# Designing a minibinder against GTP diphosphokinase

Our target was GTP diphosphokinase from Bacilli.

Target sequence: MNQWDQFLTPYKQAVDELKVKLKGMRKQYEVGEQASPIEFVTGRVKPIASIIDKANKRQIPFDRLREEMYDIAGLRMMCQFVEDIDVVVNILRQRKDFKVIEERDYIRNTKESGYRSYHVIIEYPIEHYKAKNLYWLRFRFVH

Starting binder: SLLKKLKAGKMTEDDFKKLMSQLKSADDEDAVIEKIIDAIKGQDLKTQKKTFKKMRKFFDADDNFDKLDKAAKKAKNGDESLAALMKLLAAQ

Every structure and outcome here was computed for a predicted interface, and none was measured.

## Trial 1: E29F+I37F+A91K

We began with three replacements. The binder's Glu29 formed salt bridges with target Arg44, Arg76, Arg138 and Arg140, while its Ile37 and Ala91 only grazed the target. The calculation strongly disfavored the combination and could not place the binder reliably. Losing an acid among four arginines was one plausible cause.

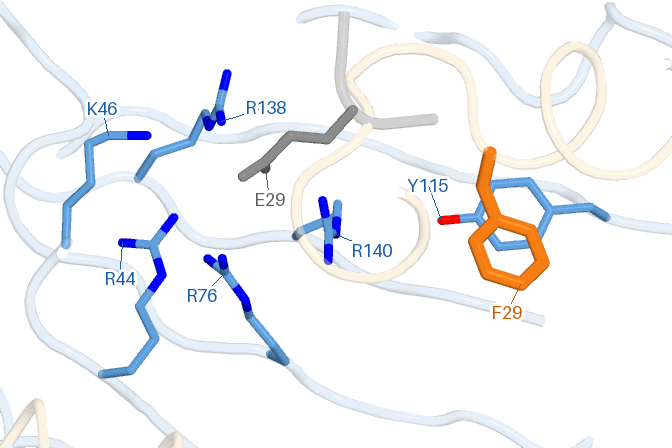
E29F on the parent's pose near target Arg44, Arg76, Arg138 and Arg140, with the old side chain gray, the new orange and target residues blue. In every panel, a dashed line is a polar contact in that particular model; the text follows the consensus of the predictions, so the two can differ.

## Trial 2: E29Y+I33R+A90K

Along with Glu29, this trial changed binder Ile33, which lay against target Tyr115, and Ala90, which touched target Val142. The set was predicted to be deleterious, and its pose was uncertain. Adding two positive charges while removing a negative one probably suited this basic surface poorly.

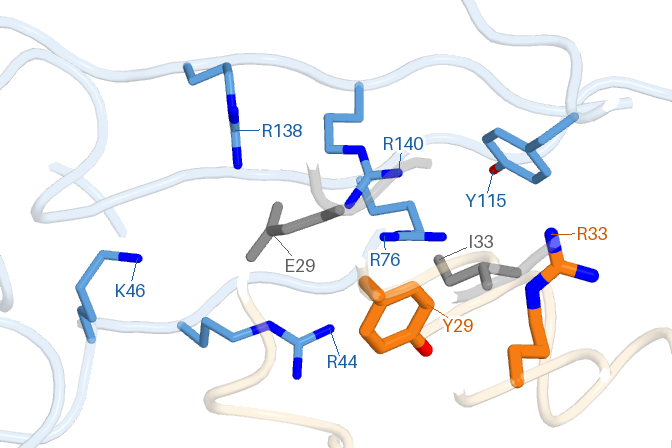
E29Y and I33R with target Arg44, Arg76, Tyr115 and Arg140.

## Trial 3: E29D+E34D+M86K

Here Glu29 was shortened, as was binder Glu34, which rested on target Lys111 and Tyr115. Binder Met86, also against Tyr115, became lysine. The prediction was much worse. With no trustworthy pose, we could not assign the damage to any one replacement.

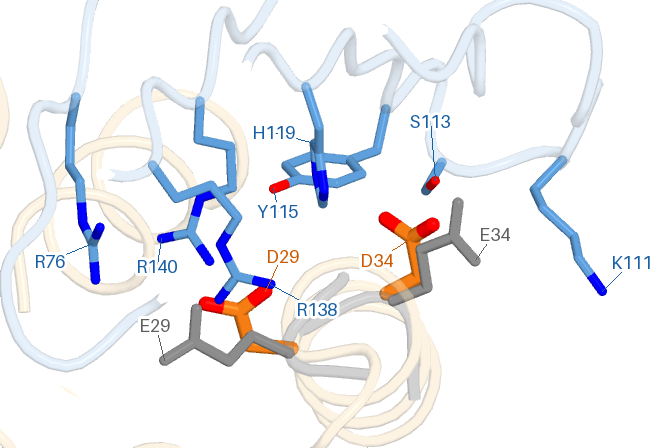
E29D and E34D on the parent's pose near target Lys111, Tyr115 and Arg140.

## Trial 4: A91D

The binder's Ala91, in its last helix, only brushed target Thr42 and Arg76. Aspartate there was strongly disfavored, leaving no dependable pose. Despite the nearby arginine, the site may have had little room for a larger, charged group.

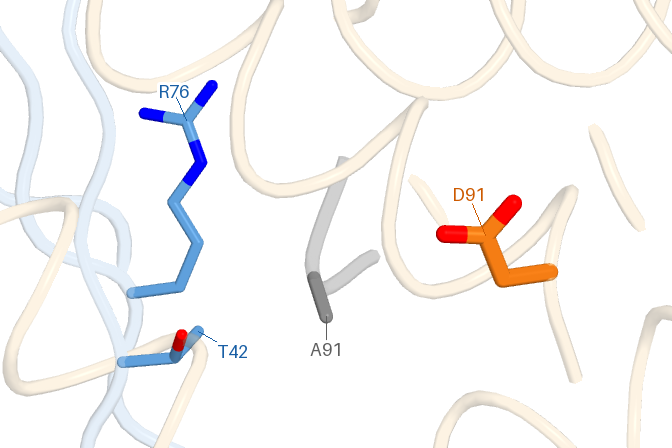
A91D on the parent's pose beside target Thr42 and Arg76.

## Trial 5: A26I+D27E+I37T

In a binder loop, Ala26 skimmed target Lys54 and Asp27 paired with target Arg58. Binder Ile37 lightly touched target Ser113 and Tyr115. Replacing all three was predicted to be highly deleterious. The placement was unreliable, so the contacts offered no explanation.

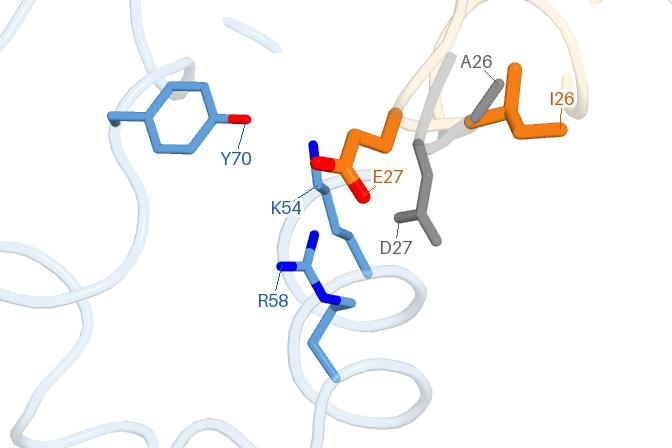
D27E and A26I on the parent's pose near target Lys54 and Arg58.

## Trial 6: A26I+E29N+E34P

The same Ala26 replacement came with changes to binder Glu29, among the target arginines, and Glu34, against target Tyr115. The calculation disfavored this variant and found no convincing pose. Asparagine removed a charge, and proline may have distorted the helix.

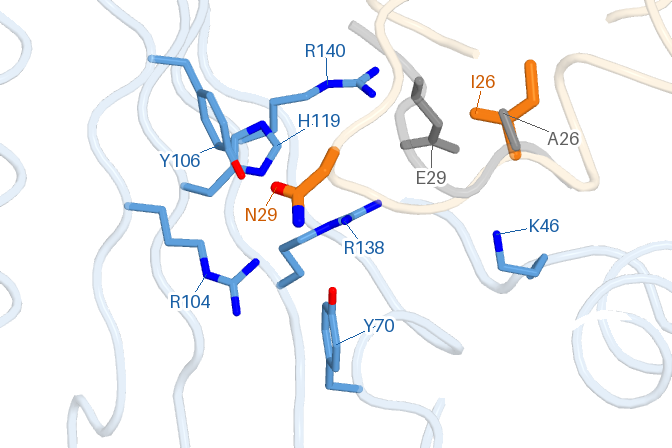
E29N and A26I on the parent's pose with target Lys46, Arg138 and Arg140.

## Trial 7: D30F

The binder's Asp30 hydrogen-bonded to target Tyr115, Ser117 and His119 and formed a salt bridge with Arg140. Phenylalanine was predicted to be deleterious, with no reliable pose. A nonpolar ring could supply none of those bonds, which likely explained the loss.

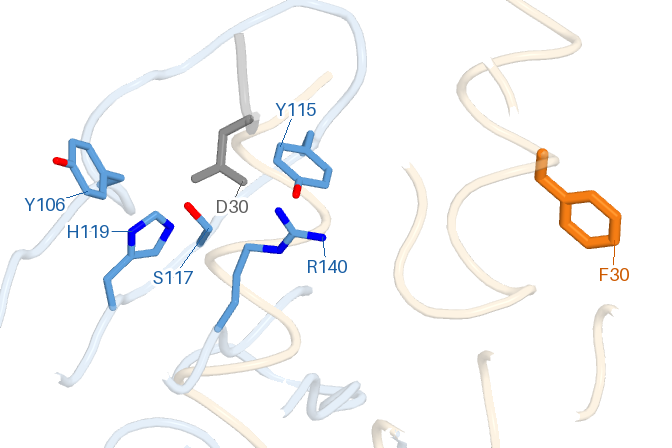
D30F on the parent's pose among target Tyr115, Ser117, His119 and Arg140.

## Trial 8: F65Y

Binder Phe65, in the fifth helix, had no consistent contact with the target. The calculation favored tyrosine, and this variant became the parent sequence.

Tyr65 settled against target Phe40. Elsewhere, binder Met86 and Ala90 gained packing, while binder Asp63 lost its salt bridges to target Lys19 and Lys23. The added hydroxyl may have shifted the ring into a more useful aromatic contact.

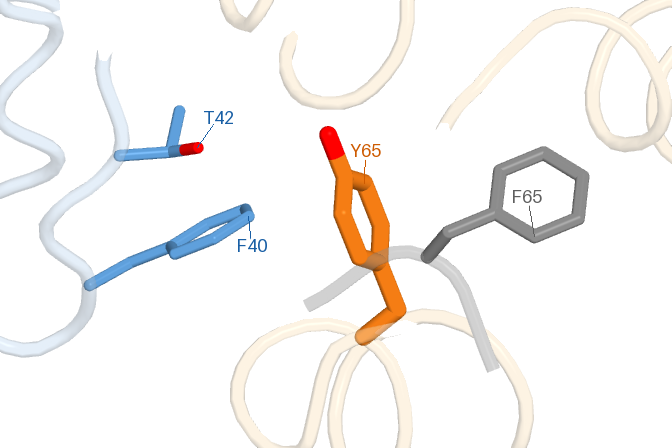
F65Y beside target Phe40 and Thr42.

## Trial 9: S25Y

In this parent, binder Ser25 barely reached Ser50, Asp53 and Lys57 on a target helix. Tyrosine was strongly disfavored. Its ring met target Pro47 and Ala49, but binder Glu29 lost a salt bridge to target Lys46, and binder Ala90 and Gln92 lost contacts too. Accommodating the ring may have disturbed the fit elsewhere.

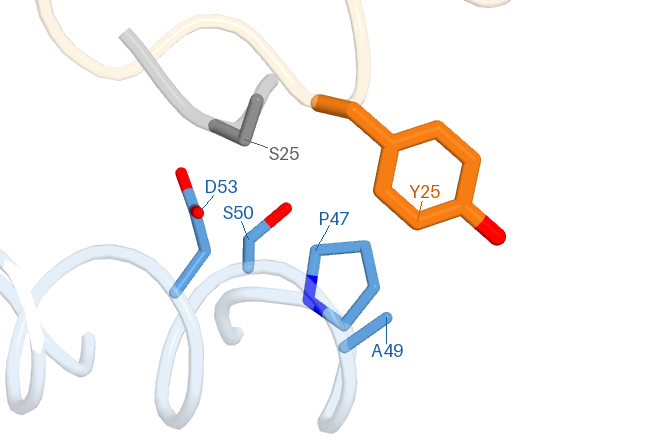
S25Y with target Pro47, Ala49, Ser50 and Asp53.

## Trial 10: K24R+E29P+I37M

Binder Lys24 grazed target Lys46, Pro47 and Ser50, Glu29 held four salt bridges, and Ile37 brushed target Ser113. Together, their replacements were predicted to be very deleterious. Binder Arg24 gained a backbone hydrogen bond to target Lys46, but Met37 made no lasting contact and Pro29 merely leaned on target Arg138 and Arg140. The missing charge was a likely contributor.

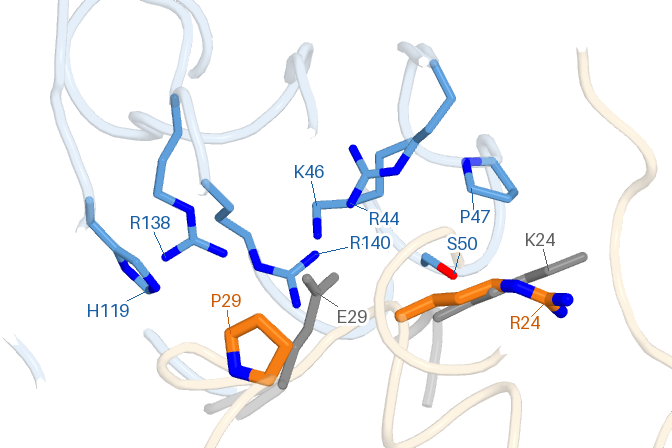
E29P and K24R with target Arg44, Lys46, Arg138 and Arg140.

## Trial 11: S25Y+E34M+N64E

Tyrosine at the lightly engaged Ser25 returned with two companions. Binder Glu34 had touched target Tyr115 and paired with Arg108, while binder Asn64 had contacted target Phe40 and hydrogen-bonded to the Val41 backbone. This combination was predicted to be beneficial and became the parent sequence.

Glu64 kept those contacts and added salt bridges to target Lys23 and Arg26. Met34 lay across target Thr110, Ser113 and Tyr115, and Tyr25 covered target Pro47, Ala49 and Ser50. Since S25Y alone had fared badly, its companions presumably made the difference.

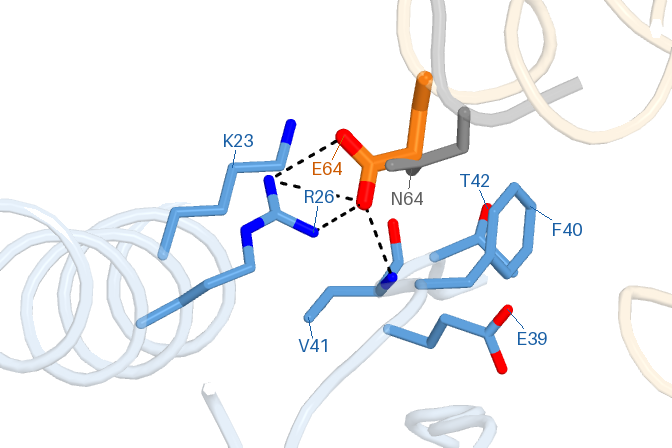
N64E with target Lys23, Arg26, Phe40 and Val41.

## Trial 12: D27Y

We returned to the binder's Asp27 and its salt bridge with target Arg58. The calculation came out heavily against tyrosine. The ring found no steady partner, and nearby binder Lys24 and Tyr25 lost some packing, suggesting that the ion pair had helped anchor this loop.

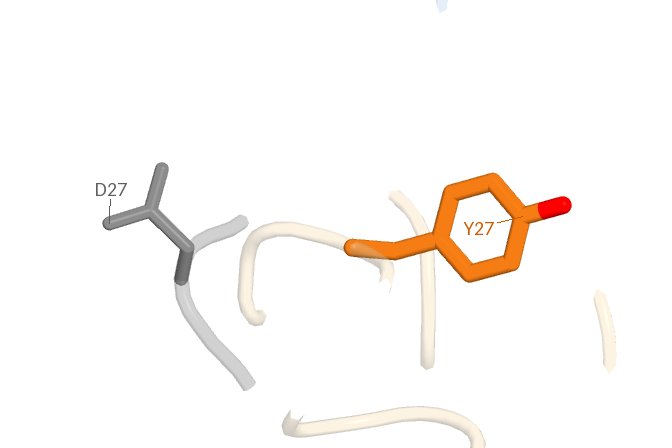
D27Y, with the old binder laid onto the new pose and no target residue close enough to draw.

## Trial 13: Y65H+A90G+Q92M

Binder Tyr65 rested on target Phe40, Ala90 touched target Met78 and Val142, and Gln92 bonded through its backbone to target Arg76. The predicted effect of replacing them was strongly deleterious. Backbone bonds at 90 and 92 survived, but His65 left Phe40 and Gly90 lost both packing partners. Reduced nonpolar contact probably contributed.

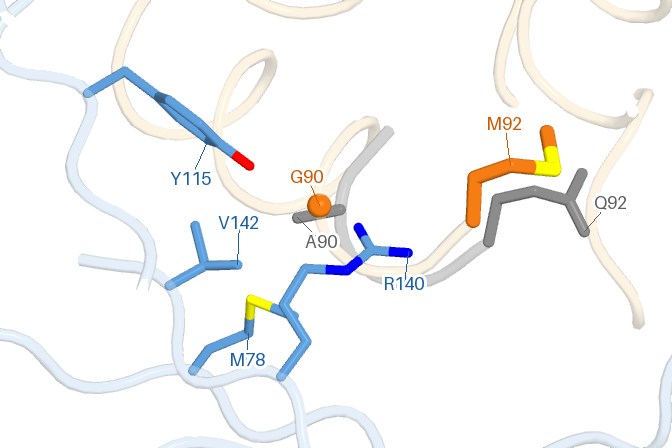
A90G and Q92M with target Met78, Arg140 and Val142.

## Trial 14: K24E+E29D+I37V

Binder Lys24 lay against target Pro47, Glu29 paired with target Arg44, Arg76 and Arg140, and Ile37 touched target Tyr115. The calculation favored this set, which we carried forward as the parent sequence.

Glu24 took over the salt bridge to Arg44 and hydrogen-bonded to target Ser50. Asp29 paired with target Arg138 and Arg140, and Val37 met target Ser113. Two acids seemed to share the basic patch well, though no replacement was isolated. E29D, part of the disfavored trial 3, was acceptable in this company.

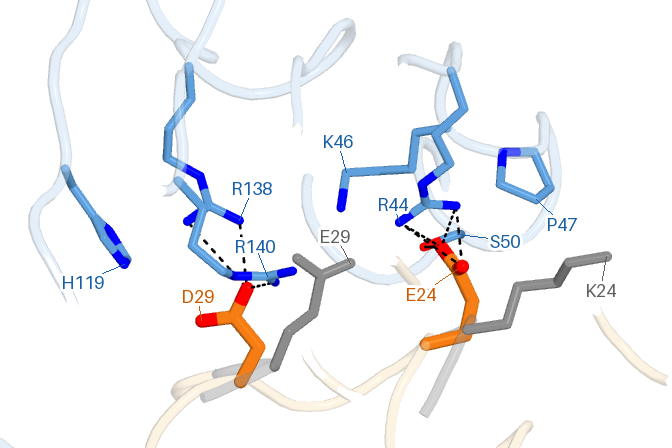
E29D and K24E with target Arg44, Ser50, Arg138 and Arg140.

## Trial 15: Y25Q+A90L+A91T

Binder Tyr25 now covered target Ala49, Ser50 and Asp53, while binder Ala90 and Ala91 touched target Val142 and Phe40, respectively. Changing all three was strongly disfavored. Gln25 hydrogen-bonded to Asp53 but covered less of that helix. Leu90 and Thr91 kept their predecessors' contacts, yet binder Asp30 lost its hydrogen bond to target Tyr115 and Ile33 lost its packing there. The larger residues may have nudged the binder out of register.

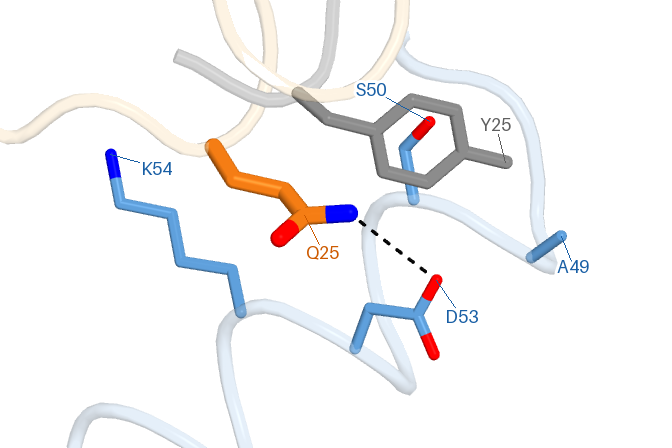
Y25Q beside target Ala49, Ser50 and Asp53.

## Trial 16: E24Q+E64Y+Y65F

These replacements removed binder Glu24, paired with target Arg44, and Glu64, paired with target Lys23 and Arg26. They also reverted binder Tyr65, which sat on target Phe40. The outcome was predicted to be highly deleterious, and no credible pose emerged. Losing both acids was a reasonable suspect.

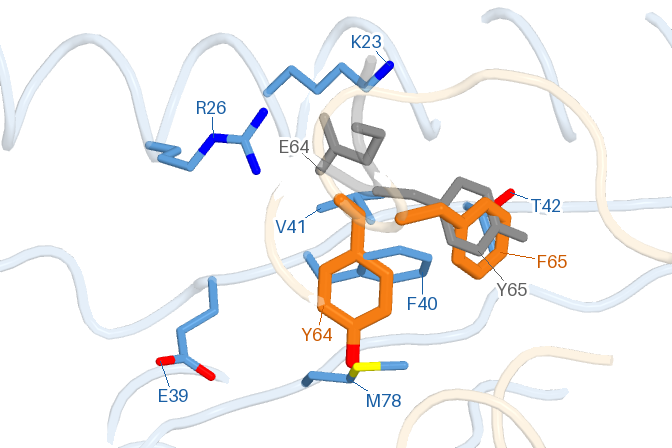
E64Y and Y65F on the parent's pose near target Lys23, Arg26 and Phe40.

## Trial 17: E64V

Besides its two salt bridges, binder Glu64 hydrogen-bonded to the backbone of target Val41. Valine was strongly disfavored and left the placement uncertain. Unlike glutamate or the original asparagine, its side chain could not hydrogen-bond, so the site probably needed a polar group of suitable shape.

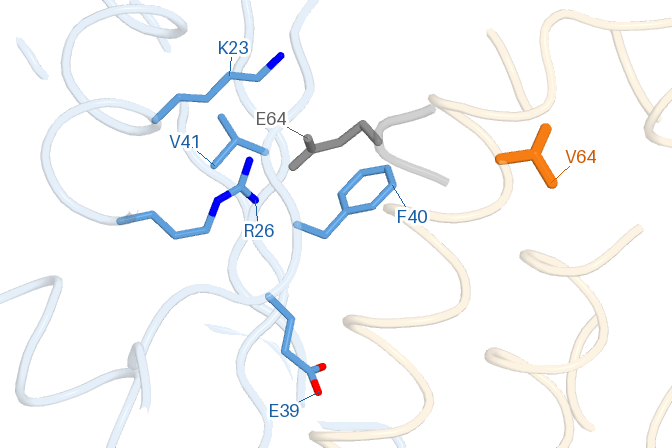
E64V on the parent's pose near target Lys23, Arg26 and Val41.

## What the target asked of a binder

The best design came from trial 14 and carried K24E+S25Y+E29D+E34M+I37V+N64E+F65Y. The calculation favored it greatly over the start and modelled its interface with confidence.

Final binder: SLLKKLKAGKMTEDDFKKLMSQLEYADDDDAVIMKIVDAIKGQDLKTQKKTFKKMRKFFDADDEYDKLDKAAKKAKNGDESLAALMKLLAAQ

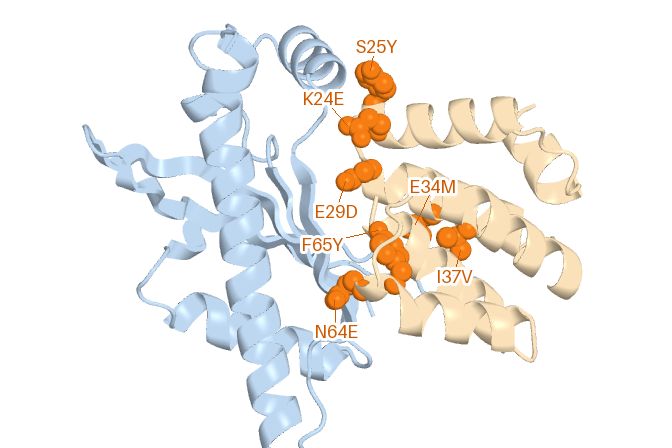
The final complex, with the target pale blue, the binder pale orange and side chains that differ from the start as orange spheres.

Above all, the predictions favored acids facing the target's basic residues: binder Glu24 at Arg44, Asp27 at Arg58, Asp29 at Arg138 and Arg140, and Glu64 at Lys23 and Arg26. Binder Asp30 added a hydrogen-bond network with target Tyr115, Ser117 and His119.

Around those charges, the favored design used nonpolar and aromatic packing. Binder Ile33, Met34 and Met86 surrounded target Tyr115, and Tyr65 met target Phe40. Binder Tyr25 lay along the target helix, though it was accepted only alongside other replacements. Small alanines remained at binder positions 90 and 91.

The predictions argued against trading the acids at 27, 30 or 64 for hydrophobic or aromatic residues, or adding an aspartate at 91. With less certainty, because the replacements came in groups, they also disfavored neutralizing position 29, introducing prolines into its helix and bringing more positive charge to this already basic surface.